A phenylalanine on a loop marks one edge of a site on the metal dependent phosphohydrolase from Deferribacter, where helical isoleucines and a leucine lie among polar and charged side chains. A minibinder of 66 residues was modelled against this surface. None of the designs was made or assayed, so every structure and outcome is a prediction.

Target sequence: MKFDSQMIIEKAKEIPPLPQIATRVLSIMRKDDYSLSEVVYLVSKDLALTAEILKMANSAIFSPKEEIKDLRHAIVILGEKNLKNLLIALSMKSYFYNDESKIELAKKIWEHSLCVAILMRILAKEVNVDTGDAFLLGILHDIGKVIFLLTTPFYDEIVNITKKSNTNSIEIESNLIGFNHAEIGGYVLSKWGLPELFYEKVYYHHVASMYKKDDLITLLVLSNCLVNRKNIGLNIFDEEAFNLANEKLKFSDELISEALSHFDEIYAVEKELFEGA

Starting binder: MEEVAASFDKLLGYLVMEYEQVLADPSLSDEERARRAENVAERYVKQVEIYIRIARKFEEEERRRR

Folding the sequences together gives this model.
């Protein structure tokens, strides 16, 4: 038990730093009295990041009532929660692409994370889950895979075994490294200053006893399973996890089919959002 | 199966390197060294068990395809 915690702490010392813009965004948001306008002002100075945020905000994912012209306009159109979490998510996107030699796997992790975020937003409307929180959690849930990609010379071997043998990576990760990607992901998000709402769900999203804790983690587990079933990403479908999650959510086959149809439409139209540049 | 076996060979090699580093680390007390070495050895055995399970799955699939 303490060895797993100590191993995670020691591994976290090796990780590349969070992008400076993301660190500043999180620093402002930790203040009890921050305003979203402070964050918008900071982010608006980064022209490339602003362009990415506006592209995402105007996409079929968010389907705004009218074209969003700038980040201040986005506050009015998307609302504070959606914009706040979108700013956090995209300020951290470049962390996925920290190492050019790993770009092919990085693209797959980003694609999977965005797909989970999209599906979670669609399904959040069917339960009492905030769509902004669903989106951010979906983007962040596999950050531990990015950490493994950046800090180990063998993560591509784990991926090869997982896909070629149809074997879940969690056990391979734990037995090779001493902990899995959910554990390191949750720990690192906590140290970066993300709210417990997010880092707790990330930490536990592969712990079966936690799948039914609340609607948000249950939705993450179910959506992650559905995206893996579509063969998007680096892992495989976990039918047991899906069934346990849906015992709580009780989504009918029709509801899931409709959500996946809506997801497929967005996925087809928004292909460019899944690319790293 | 050859690609999977090659990947496992590389992964087990990294565990061997970790074991050697633990044994050679002068900053560890004898007790700490023993605990860390035991942990690496346990993870090595569990990783081999995963490989064996996968290999048996491939053998069964190959037999059925004949």

On the binder's first helix, L11 lay against target F154, E157, I158, I161 and L176, with binder F8, Y14 and L15 extending the nonpolar contact. The second helix ran along the target from L176 to S165.

## Round 1: position 43

Changing R to M at position 43, on the second helix, was predicted to impair binding. Arginine had rested against target N175 and hydrogen bonded to the backbone of L176. Methionine touched target L176 and I177 but cannot donate that bond, and the nonpolar contact apparently did not compensate. The change was dropped.

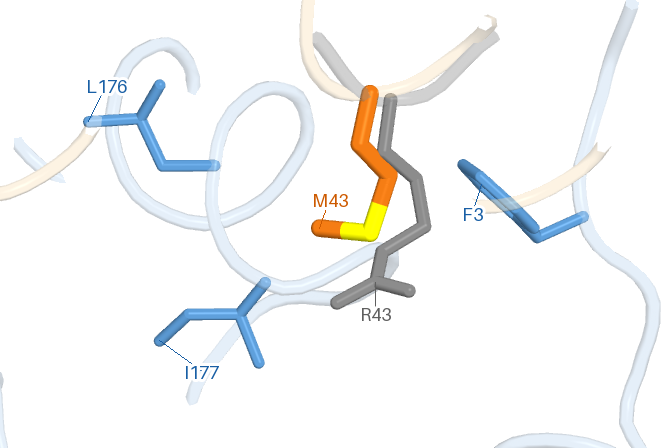
R to M at position 43 (old side chain gray, new orange) near target F3, L176 and I177 (blue), with the old binder laid onto the new pose. Here and below, any dashes link polar atoms that lie close in one sampled model; the text goes by what most predictions agree on, which may be fewer bonds.

## Round 2: positions 57 and 58

Together, K to L at position 57 and F to V at position 58 were predicted to be tolerated, leaving binding about the same. This end of the second helix lost its hydrogen bond to the backbone of target S165 and most of its packing there. New polar contacts from binder R43, K46 and Q47 to target N175 and E171 may have offset the loss. The starting design stayed.

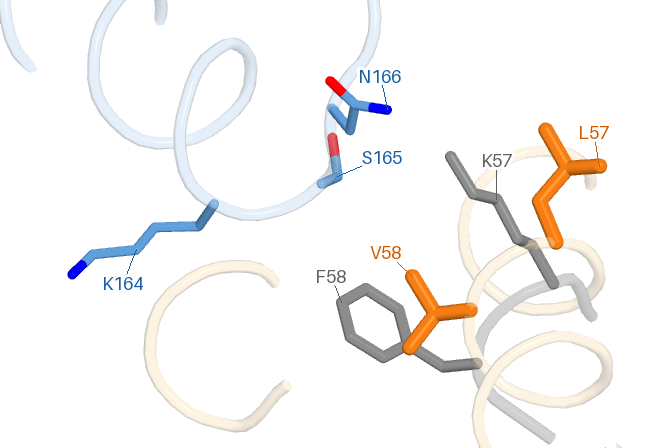
K to L at position 57 and F to V at position 58, beside target K164, S165 and N166.

## Round 3: positions 11 and 54

The pairing of L to Y at position 11 with I to H at position 54 was predicted to be severely damaging. Leucine had sat in the target's nonpolar patch and isoleucine against target S165 and T167, but the variant could not be placed reliably. Bulkier, more polar rings may fit poorly, though neither change was tried alone. Both were discarded.

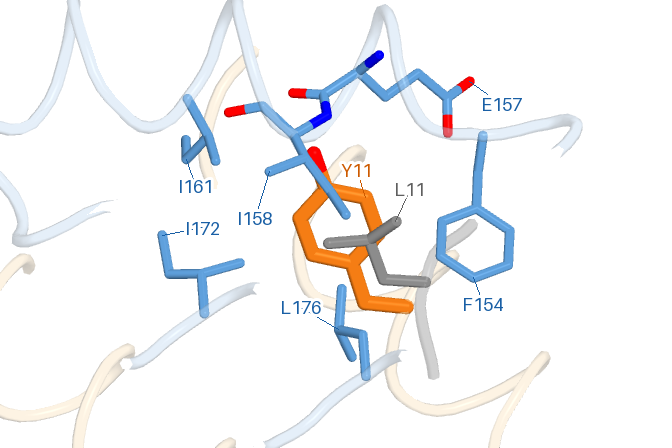
L to Y at position 11, among target F154, E157, I158, I161, I172 and L176.

## Round 4: positions 8 and 47

F to I at position 8, with Q to D at position 47, was predicted to impair binding greatly. Isoleucine only grazed target I161, which phenylalanine had covered, and binder Y14 left target P153. Aspartate hydrogen bonded to target N175 and lay against N175 and L176, which glutamine had merely brushed. A charge beside leucine may have been costly, but the blame could not be divided. Neither change was kept.

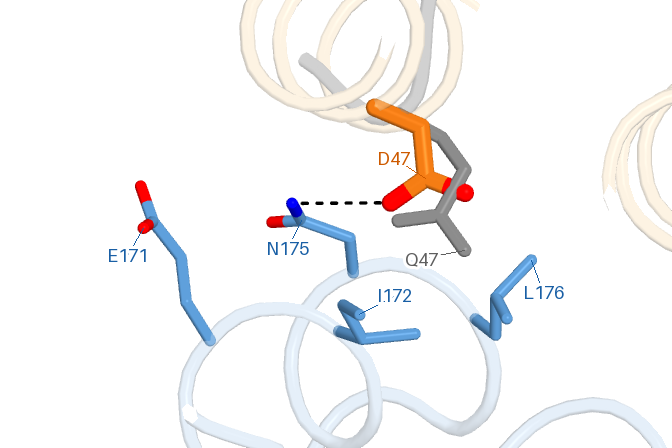
Q to D at position 47, near target E171, I172, N175 and L176.

## Round 5: position 8

On the first helix, F to K at position 8 was predicted to improve binding. Lysine gave up the contact with target I161 and found no lasting partner, while binder V4 and S7 also lost contacts. However, binder R36 gained a salt bridge to target E10, and binder Q47 a hydrogen bond and packing with target N175. The benefit may therefore have been indirect. This variant became the best design so far.

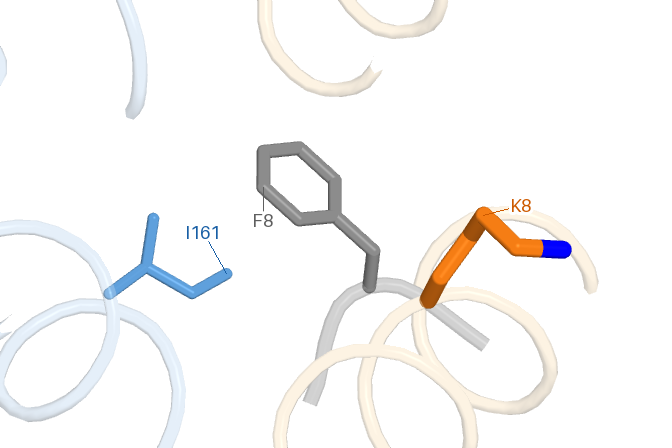
F to K at position 8, beside target I161.

## Round 6: position 47

With K8 in place, Q to S at position 47 was predicted to be damaging. Glutamine had hydrogen bonded to target N175 and packed against N175 and L176, whereas serine hardly reached either. It was probably too short, and the change was rejected despite new contacts from binder R43, K46 and I50.

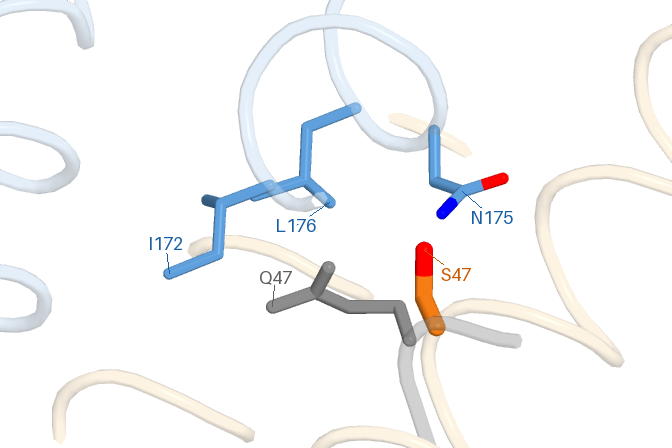
Q to S at position 47, near target I172, N175 and L176.

## Round 7: position 43

R to Y at position 43 was predicted to impair binding severely. In the best design so far, arginine hydrogen bonded to the backbone of target N175 and L176 and lay against N175 and G178. Tyrosine gave no dependable bound arrangement and was set aside. Carbonyls left exposed at a helix end suit a positive hydrogen bond donor, which a rigid, neutral ring probably imitates poorly.

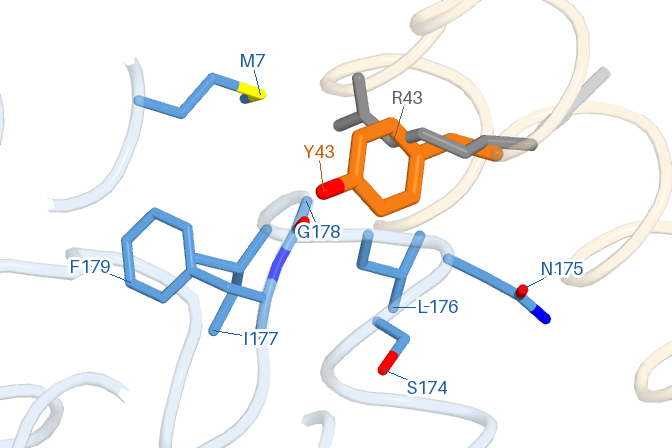
R to Y at position 43, laid onto the earlier pose, with target M7, S174, N175, L176, I177, G178 and F179.

## Round 8: position 43

A charge reversal, R to E at position 43, was predicted to be highly damaging. Where arginine had held the backbone of target N175 and L176, glutamate left the binder's placement uncertain. A carboxylate has no hydrogen to give those carbonyls and would be expected to repel them. Arginine was retained.

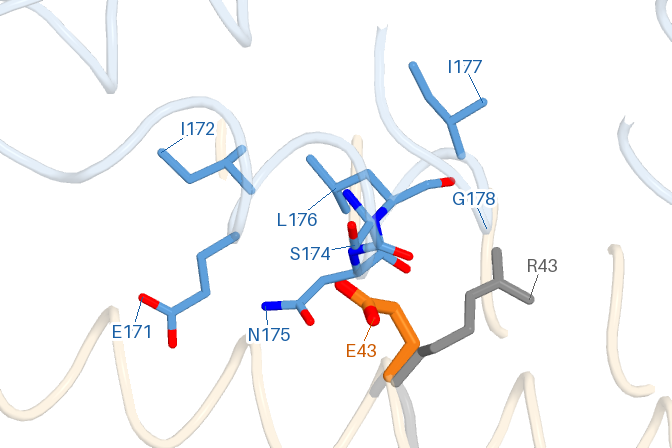
R to E at position 43, laid onto the earlier pose, with target E171, I172 and S174 through G178.

## Round 9: positions 3 and 43

Combining E to M at position 3 with R to L at position 43 was predicted to impair binding sharply. These nonpolar residues could reproduce neither the first helix's salt bridge to target K164 nor arginine's backbone bonds, and no trustworthy complex emerged. Earlier rounds made position 43 the likelier cause, without clearing position 3. The pair was dropped.

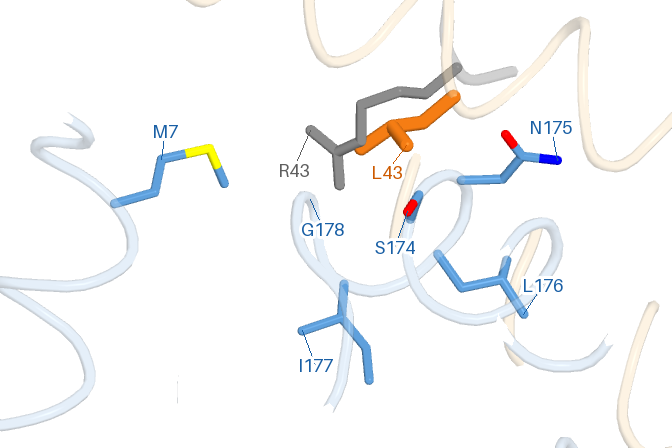
R to L at position 43, laid onto the earlier pose, with target M7 and S174 through G178.

## Round 10: position 50

I to L at position 50, on the second helix, was predicted to be advantageous. Isoleucine had been touching only target E171, while leucine reached I172 as well, and binder V4 regained target K164. Moving the branch one carbon outward plausibly gave a closer nonpolar fit. L50 joined K8 in the best design so far.

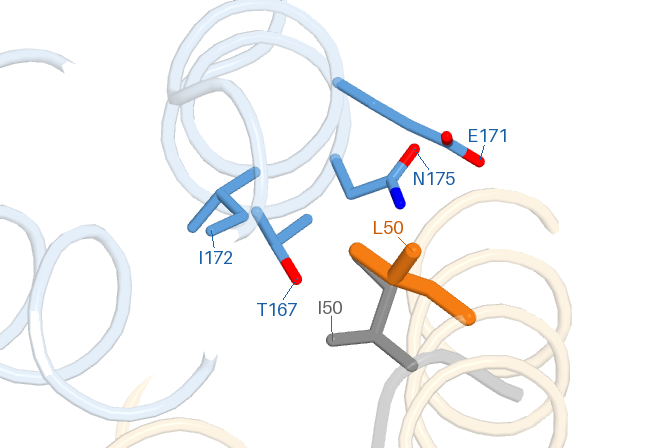
I to L at position 50, near target T167, E171, I172 and N175.

## Round 11: position 47

Changing Q to Y at position 47 was predicted to impair binding. Tyrosine kept contact with target L176 but lost glutamine's hydrogen bond and packing with target N175, and binder R43 lost its bond to that residue's backbone. New packing elsewhere apparently did not replace these polar links, so glutamine stayed.

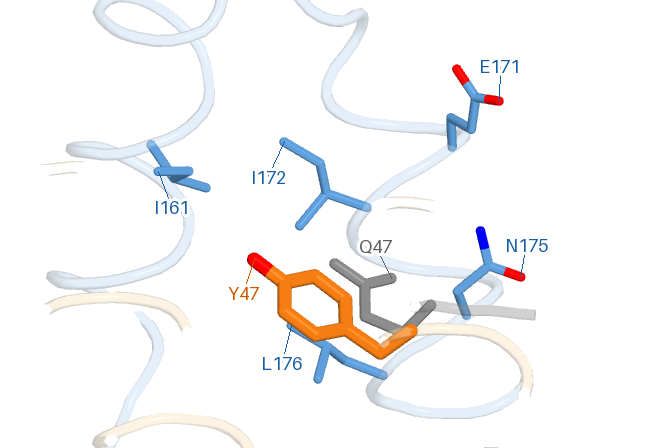
Q to Y at position 47, among target I161, E171, I172, N175 and L176.

## Round 12: positions 11 and 43

L to T at position 11 and R to L at position 43 were jointly predicted to be very damaging. The binder settled differently: T11 left target F154, E157 and I161 for a hydrogen bond to N175, while L43 moved from target N175 to F154 and I158. The two positions had roughly traded surroundings, suggesting that their polarity helps orient the binder. The variant was discarded.

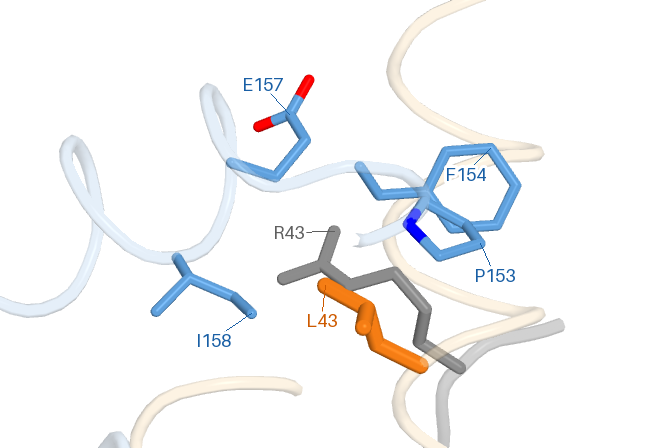
R to L at position 43, with the old binder laid onto the new pose, near target P153, F154, E157 and I158.

## Round 13: position 18

On the first helix, E to F at position 18 was predicted to impair binding greatly. Glutamate had only skimmed target M7 and L176, yet with phenylalanine the binder had no reliable placement. Such faint contacts did not explain the result. E18 was kept.

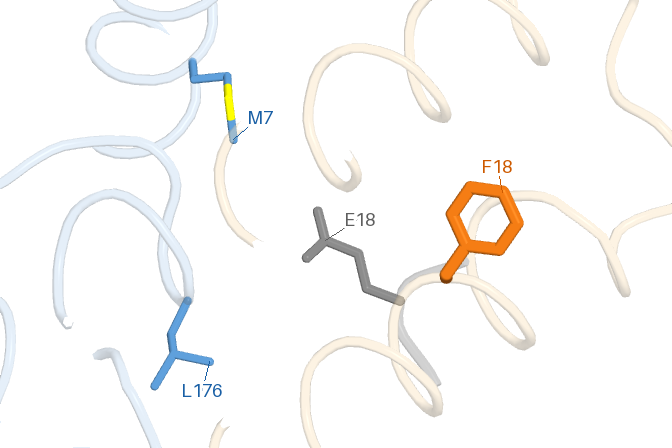
E to F at position 18, laid onto the earlier pose, beside target M7 and L176.

## Round 14: positions 11 and 39

L to N at position 11, alongside N to M at position 39, was predicted to be severely damaging. Of leucine's target partners, F154, E157, I161 and L176, asparagine retained only L176. On the second helix, methionine lost the contact N39 had made with target F3. A polar amide probably suited the nonpolar patch poorly, although its effect was not isolated. Neither change went forward.

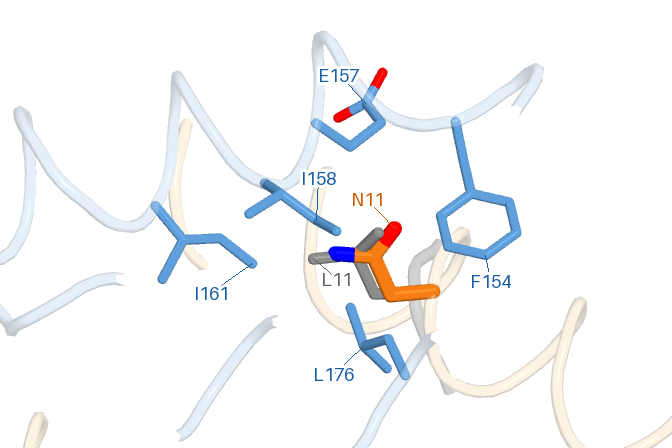
L to N at position 11, among target F154, E157, I158, I161 and L176.

## Round 15: positions 3 and 43

Two changes that preserve charge, E to D at position 3 and R to K at position 43, were predicted to impair binding. The shorter aspartate lost the salt bridge to target K164 and only grazed N160. Lysine still lay against target N175 but made neither of arginine's backbone bonds. Reach and geometry seemed to matter beyond charge at one or both positions, and the pair was rejected.

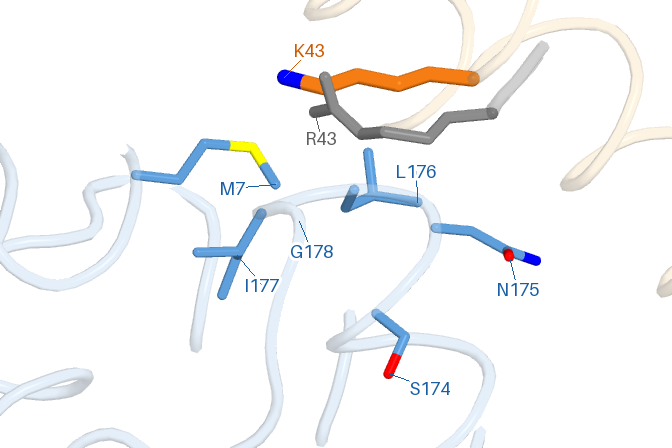
R to K at position 43, near target M7 and S174 through G178.

## Round 16: positions 8 and 57

K to F at position 8, together with K to R at position 57, was predicted to improve binding. Phenylalanine again covered target I161, which lysine had scarcely met. At position 57, a hydrogen bond to the backbone of target N166 gave way to bonds with the S165 backbone and T167. Arginine's branched head may suit this loop, but neither change could be credited alone. Both were kept.

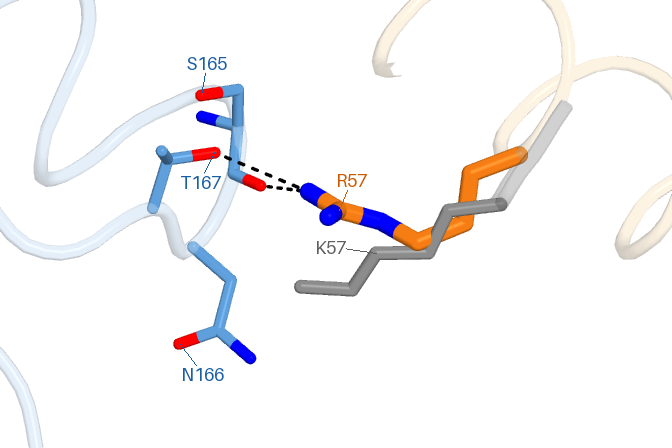
K to R at position 57, beside target S165, N166 and T167.

## What the target favors

The design from round 16 was the best overall and was predicted to bind far better than the start. With position 8 restored, it differed only by I to L at position 50 and K to R at position 57.

Final binder: MEEVAASFDKLLGYLVMEYEQVLADPSLSDEERARRAENVAERYVKQVELYIRIARRFEEEERRRR

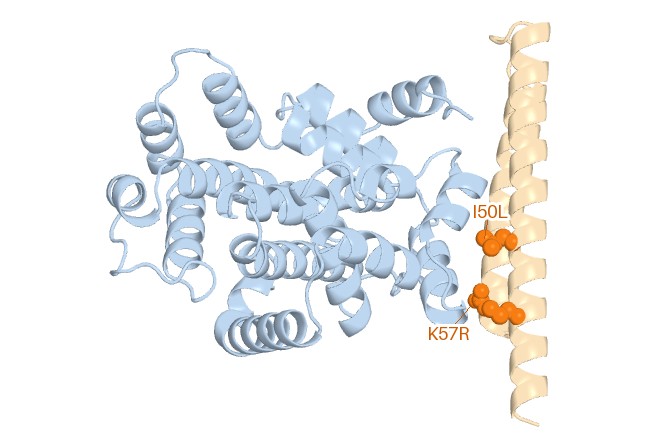
The final complex, with the target pale blue, the binder pale orange, and the changed side chains L50 and R57 as orange spheres.

The predictions favor a nonpolar face on the first helix, centred on leucine at position 11 against target F154, I161 and L176, with binder Y14 and L15 alongside. In the confidently modelled final complex, salt bridges from binder E3, K10, R36 and R53 reached target K164, E157, E10 and E171, respectively. Position 8 appears less constrained, since both phenylalanine and lysine occurred in improved designs.

On the second helix, they favor arginine at position 43 for the target backbone around L176, glutamine at 47 for target N175, leucine at 50 for target I172 and, less certainly, arginine at 57 for the target's S165 to T167 loop. They argue against replacing binder R43, putting serine or tyrosine at 47, or putting phenylalanine at 18. On the evidence of paired changes, they also disfavor a polar or bulkier residue at position 11.